The target is a YubB ferredoxin-like domain-containing protein from Treponema primitia, possibly a single domain of it. The binder is a 65-residue minibinder.

Target sequence: MPNWCESCLKAEGDRKDVDTFLSECFSANENKRKTLDFEKIIPLGEPGEDWYDQHRDNWGTKWNVSDCDIDDDGGPVTVWFETAWSPPIPILEALTKKYTALSFTLEYNEGGMGFRGVFESRQGEVIRDDSWEMTREDMVELGYLDVDADEDEEATGGN

Starting binder sequence: MGYSPEEVRAFFAYLGAPEMKRLFSYYVKKKGYPPSLAVAQALQFDNFDSFEEFKRKFEEFKKSQ

A model of the two together, with the target as the first chain:
Amino acid sequence: MPNWCESCLKAEGDRKDVDTFLSECFSANENKRKTLDFEKIIPLGEPGEDWYDQHRDNWGTKWNVSDCDIDDDGGPVTVWFETAWSPPIPILEALTKKYTALSFTLEYNEGGMGFRGVFESRQGEVIRDDSWEMTREDMVELGYLDVDADEDEEATGGN
Amino acid sequence: MGYSPEEVRAFFAYLGAPEMKRLFSYYVKKKGYPPSLAVAQALQFDNFDSFEEFKRKFEEFKKSQ
Repeated sequence: MPNWCESCLKAEGDRKDVDTFLSECFSANENKRKTLDFEKIIPLGEPGEDWYDQHRDNWGTKWNVSDCDIDDDGGPVTVWFETAWSPPIPILEALTKKYTALSFTLEYNEGGMGFRGVFESRQGEVIRDDSWEMTREDMVELGYLDVDADEDEEATGGN
Repeated sequence: MGYSPEEVRAFFAYLGAPEMKRLFSYYVKKKGYPPSLAVAQALQFDNFDSFEEFKRKFEEFKKSQ
């Protein structure tokens, strides 16, 4: 069972440019729900014997998007999704270069290894690419640490 | 919640895993990733099935040093 890196992608700009992104970078799954599709962004084709190295190097993660939810109110579109183990930073770099009329923000976190990060681009330029070790505050905020459970422990009783 | 890059590199060397060690060093040094993300990027399917397995074996390694 893989560890899941959770991501929130926001694409922002003129509606026509957002609509183009939605039409070009998404596929319909078996249930006819739209899903972000890395193959539409960086095509790798049929997996060969070195598929893992190819996916790691070109997508930043082992598999295509496994779970996807799109929130679209007619303004910025927000895409919630998961990737196996690691975030898809090369995908965001490719989107940045291709959709220069859009701004992108990717917020991601992974509780198993304890990392969090933010990628941000605007007008074809990466303006933020930060990742860090989760703090205790990050873990509480993201639901990896239960504040109520921590409050019930004796402060130094466990030494 | 951090990992020591020196200990992670030593662990990969102990495993006889030069590819993971090289990738880990690349991600830390060239991409500026925290060690946690660098491990996530460098792990290979054949060596570990989960981050929990990595963490368990890493702690065992550190205790054996």

The target's site combines helix residues such as Tyr52 and Arg56, loop residues such as Asn3, Trp85 and Met113, and strand residues including Phe115 and Ser131 through Glu133. The binder meets it mainly through helix 3, the flanking loops and helix 4. Every structure and binding effect here is a model's prediction, plausible but unmeasured.

## Design 1: Phe45Pro

With Phe45Pro, predicted binding is stronger. In the binder loop after helix 3, phenylalanine rests against target Tyr52 and Lys62, while proline keeps only Tyr52. The benefit may therefore come from stiffening the loop. This design becomes the current lead.

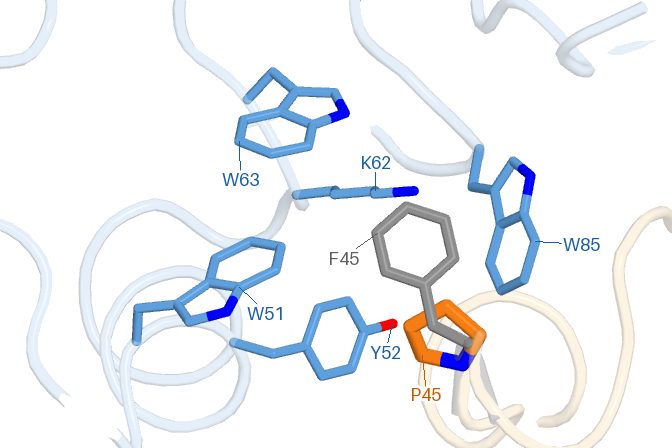
Phe45Pro near target Tyr52, Lys62 and Trp85, with the old side chain gray, the new one orange and target residues blue. Throughout, dashed lines are the polar contacts of just the one model drawn; the text follows the consensus of the predictions, so the two can differ.

## Design 2: Met1Gly

Met1Gly is favored by the calculation. Neither residue at the binder's N-terminus touches the target consistently, so contacts do not explain the gain. Gly1 joins Pro45 in the current lead.

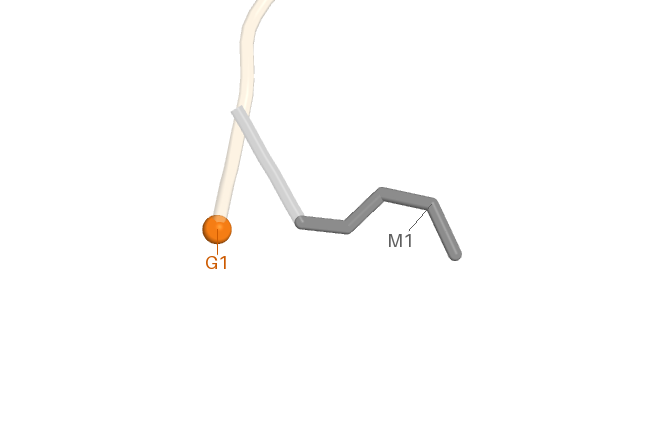
Met1Gly, with no target residue close enough to draw.

## Design 3: Pro34Ser + Gln44His + Asp49Ser

Computed binding drops sharply with Pro34Ser + Gln44His + Asp49Ser. The model cannot place this binder reliably, so its contacts are unknown. Of the original loop residues, Pro34 lies against target Ser131, Trp132 and Glu133, whereas Gln44 and Asp49 only graze the site. Pro34Ser is thus a suspect, though not isolated here.

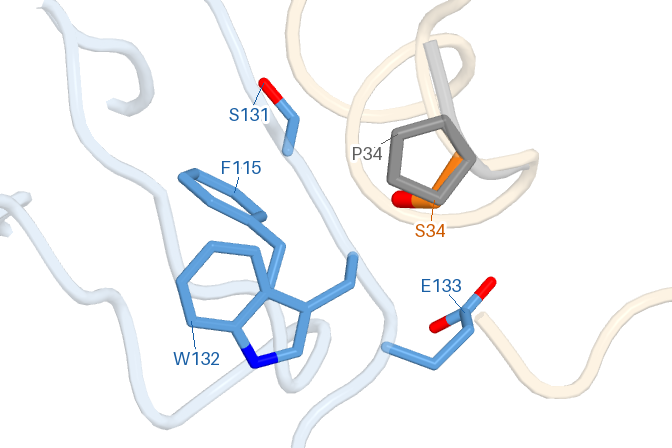
Pro34Ser overlaid on the earlier design's pose, beside target Ser131, Trp132 and Glu133.

## Design 4: Pro34Ser

Pro34Ser alone is predicted to impair binding greatly. Serine still touches target Ser131 and Trp132, and it hydrogen-bonds to Ser131 through the backbone and to Glu133. Binder Tyr33, Ser36 and Leu37 also gain contacts. These additions apparently cannot replace proline's ring, which may hold the entry to helix 3 in shape against the target strand.

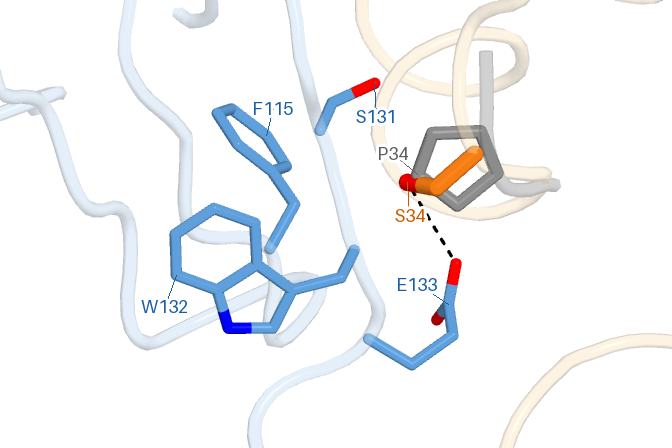
Pro34Ser beside target Ser131, Trp132 and Glu133.

## Design 5: Gly2Glu + Tyr33Leu + Gln41Tyr

The calculation disfavors Gly2Glu + Tyr33Leu + Gln41Tyr. On helix 3, Tyr41 trades glutamine's hydrogen bond to the target Gly60 backbone for one to the Pro87 backbone, while packing against Gly60 and Ser86. In the binder's loops, Glu2 and Leu33 give up faint contacts with target Glu133 and Ile89, respectively. No single mutation can be blamed.

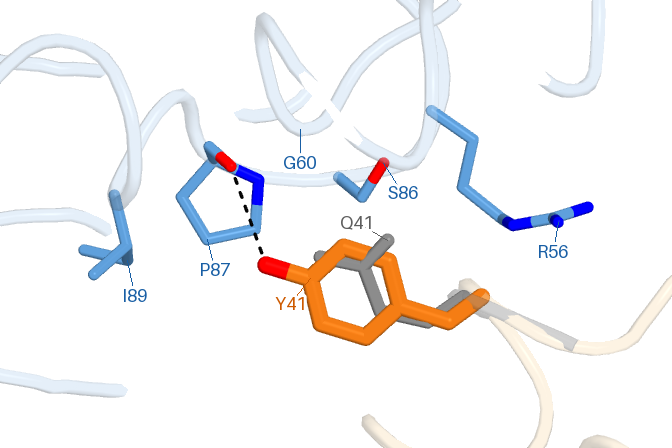
Gln41Tyr near target Gly60, Ser86 and Pro87.

## Design 6: Ala40Asp + Gln41Glu + Lys55Trp

Predicted binding is much weaker with Ala40Asp + Gln41Glu + Lys55Trp, and no dependable binding orientation emerges. In the current lead, Ala40 sits against target Phe115, while Gln41 and Lys55 hydrogen-bond to the backbones of target Gly60 and Gly112. Burying an acid against an aromatic ring could be costly, as could disturbing those bonds, but the effects are not separated.

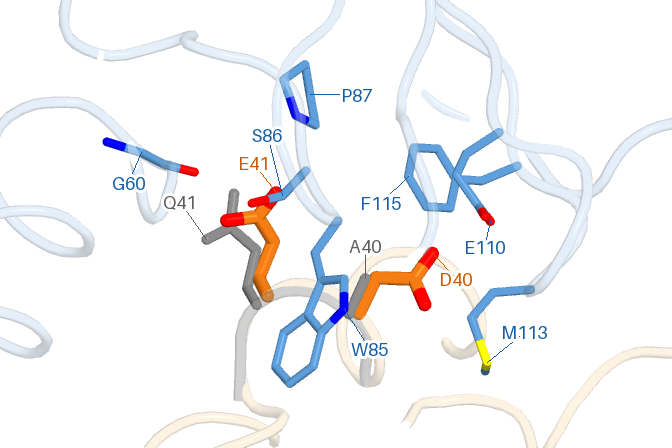
Ala40Asp and Gln41Glu overlaid on the earlier design's pose, near target Gly60, Ser86 and Phe115.

## Design 7: Phe51Tyr

Phe51Tyr is strongly disfavored by the calculation. On helix 4, phenylalanine nestles among target Asn3, Trp85, Glu110, Gly112 and Met113. Tyrosine adds a hydrogen bond to the Trp85 backbone but stops packing against Asn3, and binder Gln41 loses touch with target Ser86. The pocket probably fits the plain ring too closely to accept a hydroxyl.

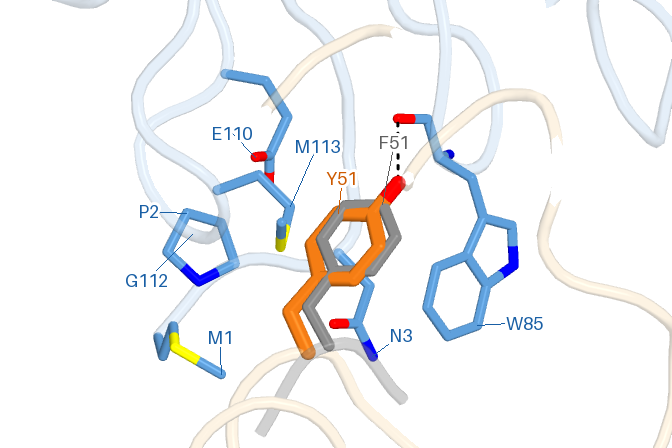
Phe51Tyr among target Asn3, Trp85, Glu110, Gly112 and Met113.

## Design 8: Tyr33Phe

Tyr33Phe leaves computed binding about the same. In the loop before helix 3, tyrosine brushes target Ile89 and Ser131, while phenylalanine settles against Ile89. The hydroxyl seems dispensable, but the firmer nonpolar contact brings no clear benefit, so Tyr33 stays.

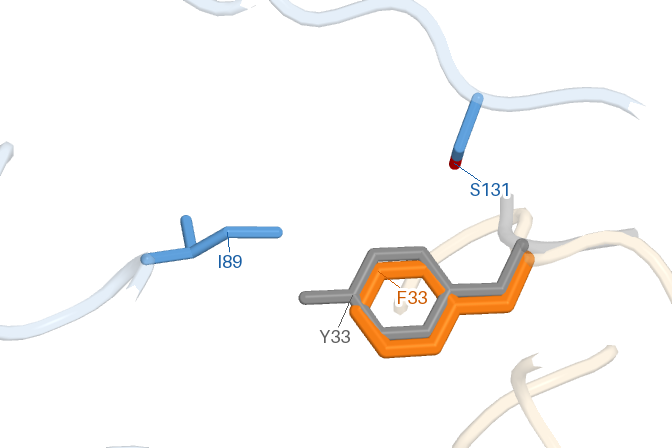
Tyr33Phe beside target Ile89 and Ser131.

## Design 9: Lys21Ala + Lys29Glu + Gln44His

Computed binding goes up with Lys21Ala + Lys29Glu + Gln44His. Where glutamine only skims the site, His44 packs against target Tyr52, and neighboring binder Pro45 now reaches target Trp85. Positions 21 and 29 on helix 2 make no lasting target contact before or after. Ring-to-ring packing is a plausible contributor, but the credit belongs to the set, and all three mutations enter the current lead.

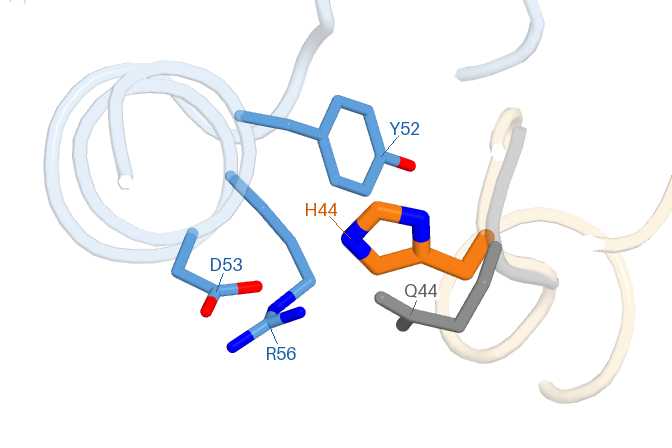
Gln44His near target Tyr52, Asp53 and Arg56.

## Design 10: Gln41Met

Gln41Met makes little difference to predicted binding. Methionine lies against target Gly60, giving up glutamine's hydrogen bond there and its contact with Ser86. That bond appears replaceable by packing from a similarly sized side chain. The current lead keeps Gln41.

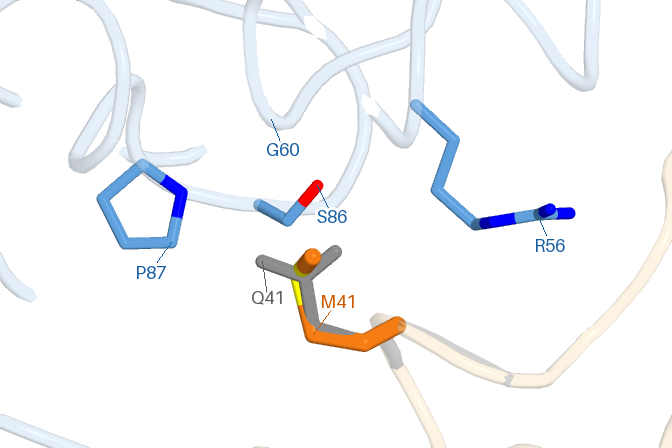
Gln41Met near target Gly60 and Ser86.

## Design 11: His44Asn

His44Asn is predicted to impair binding. Asparagine loses histidine's contact with target Tyr52, and binder Ser36 no longer packs against target Phe115. This supports a role for the histidine ring, which offers Tyr52 a broader face than a short amide does.

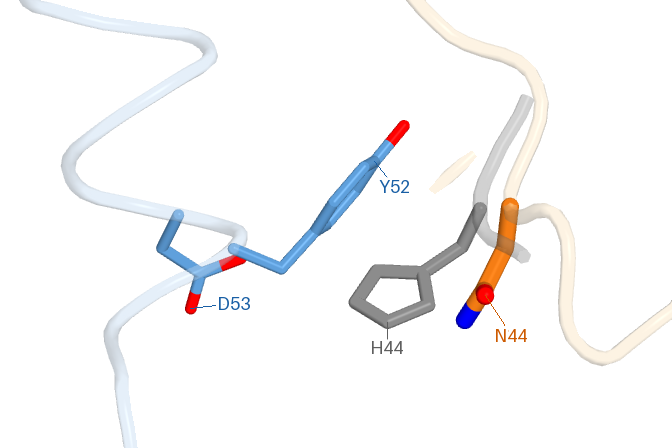
His44Asn beside target Tyr52 and Asp53.

## Design 12: Asp49Glu

Computed binding is essentially unchanged by Asp49Glu. Both acids, in the loop before helix 4, only graze target Trp85, and the longer glutamate also brushes target Met1. The position seems too peripheral for the extra reach to matter, and Asp49 remains.

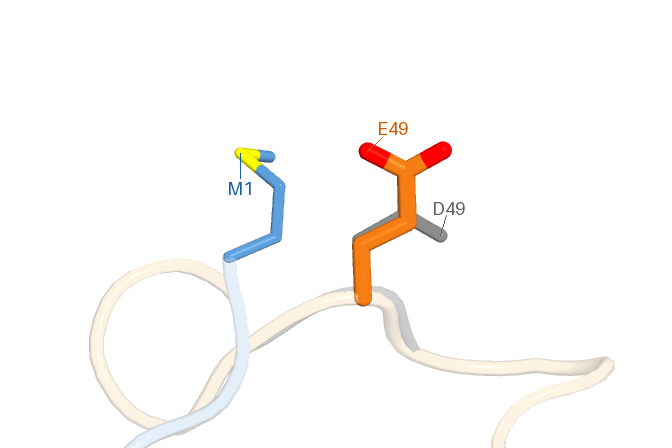
Asp49Glu near target Met1.

## Design 13: Glu19Arg + Tyr33Phe + Pro34Ser

With Glu19Arg + Tyr33Phe + Pro34Ser, computed binding goes down. Unlike the original glutamate, Arg19 reaches the target from helix 2, forming a salt bridge with Asp53 but also approaching the positive Arg56. Phe33 only skims target Ser131, Ser34 again hydrogen-bonds to Ser131 and Glu133, and binder Pro45 loses target Trp85.

Given design 4, losing Pro34 is the likeliest cause. The drop is milder here, but the current lead has also changed, so Arg19 cannot be credited.

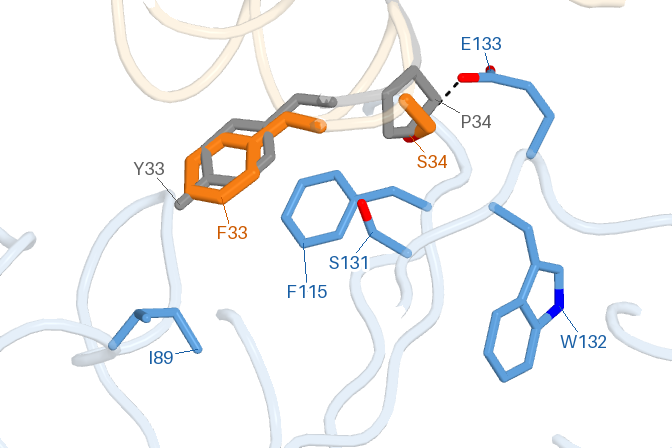
Tyr33Phe and Pro34Ser near target Ile89, Ser131, Trp132 and Glu133.

## Design 14: Pro35Asn

Pro35Asn makes predicted binding far weaker. Proline has only a glancing contact with target Glu133, while asparagine gains a backbone hydrogen bond to it. The contacts do not account for the loss. Proline often suits the first turn of a helix, so its role may be to organize helix 3.

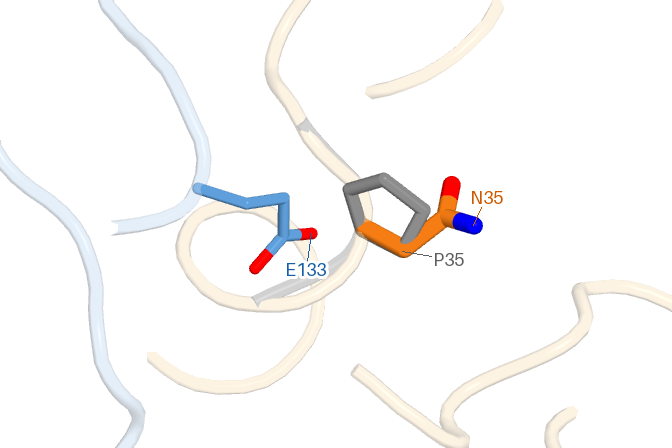
Pro35Asn beside target Glu133.

## Design 15: Glu52Lys

The calculation is largely indifferent to Glu52Lys. Glutamate on binder helix 4 hydrogen-bonds to target Asn3, whereas lysine finds no stable partner. The bond seems to contribute little, perhaps because water competes for it. Glu52 is retained.

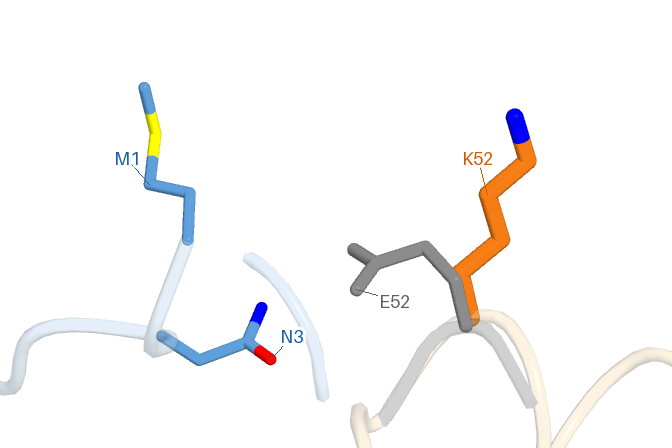
Glu52Lys near target Met1 and Asn3.

## Design 16: Tyr3Phe + Ala40Ile + Ser50Asn

Tyr3Phe + Ala40Ile + Ser50Asn is disfavored by the calculation. Phe3 keeps tyrosine's contact with target Met113, and Asn50 loses serine's faint contacts with target Asn3 and Trp85. On helix 3, Ile40 presses on target Trp85 and Met113 instead of Phe115.

Other contacts rearrange: binder Leu37 gains target Ser86, but binder Ser36 leaves target Phe115 and binder Leu43 loses its backbone bond to target Tyr52. The bulkier isoleucine may displace the helix, though it is not tested alone.

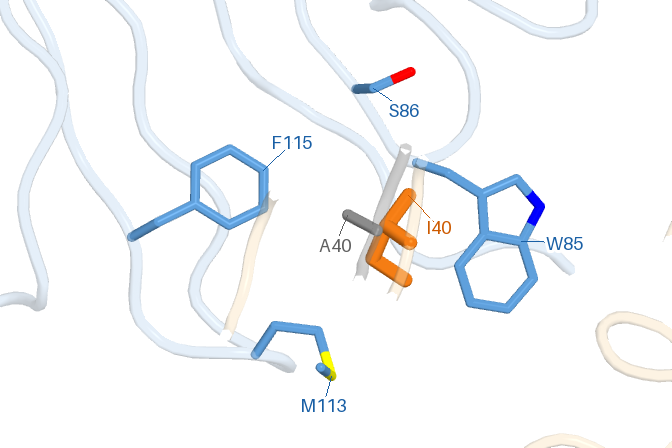
Ala40Ile among target Trp85, Ser86, Met113 and Phe115.

## Design 17: Lys55Gln

Predicted binding holds roughly steady with Lys55Gln. From helix 4, both side chains hydrogen-bond to the target Gly112 backbone, which suggests that a neutral donor serves as well as a charged one. Lys55 stays.

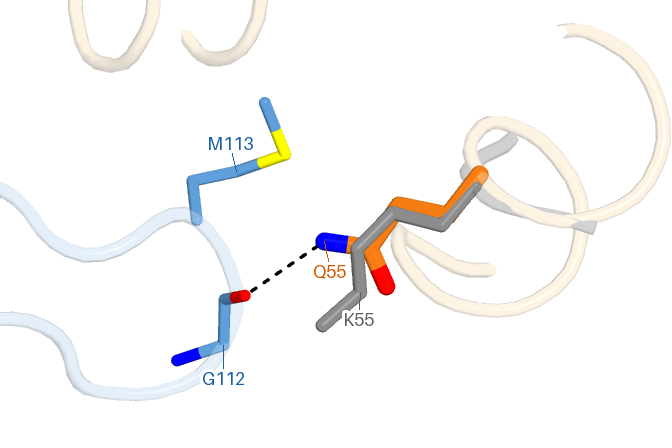
Lys55Gln near target Gly112 and Met113.

## Design 18: Leu43Glu

Computed binding falls steeply with Leu43Glu. Just after helix 3, both residues make a backbone hydrogen bond to target Tyr52 and lie against Trp85. With the partners unchanged, the likely cost is chemical: a carboxylate that prefers water replaces a hydrophobic side chain against the tryptophan ring.

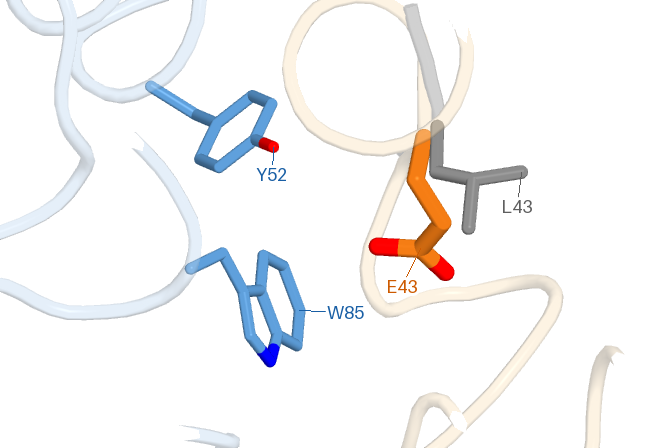
Leu43Glu beside target Tyr52 and Trp85.

## The best design

Design 9 is the best overall, carrying Met1Gly + Lys21Ala + Lys29Glu + Gln44His + Phe45Pro. Its predicted binding is much stronger than the starting binder's, and its interface is modelled with confidence.

Final binder sequence: GGYSPEEVRAFFAYLGAPEMARLFSYYVEKKGYPPSLAVAQALHPDNFDSFEEFKRKFEEFKKSQ

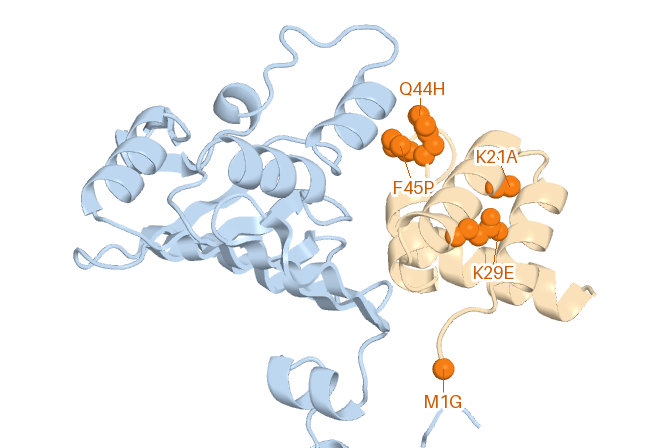
The final complex, with the target pale blue, the binder pale orange and side chains that differ from the start as orange spheres.

## What this target wants

The predictions favor a closely fitted, mostly nonpolar center. Binder Phe51 supplies a plain aromatic ring to the pocket by target Trp85 and Met113, and Leu43 puts a hydrophobic side chain on Trp85. Binder Ser36, Leu37 and the small Ala40 cover target Phe115, while Tyr3, Val39 and Phe54 surround target Met113. Of these six, only Ala40 and Tyr3 are varied, always alongside other mutations.

They also favor prolines at binder positions 34 and 35, beside the target's Ser131–Glu133 strand, and His44 with Pro45 against target Tyr52. There is more latitude in the binder's Tyr or Phe at 33, Gln or Met at 41, Asp or Glu at 49, Glu or Lys at 52, and Lys or Gln at 55.

The binder changes to avoid, by these predictions, are a hydroxyl on the ring at 51, an acid at 43, a short amide at 44, loss of Pro34 or Pro35, and possibly bulk or charge at 40. A new hydrogen bond is not enough to justify a mutation: Ser34, Asn35 and Tyr51 each add hydrogen bonding, yet each alone greatly weakens computed binding.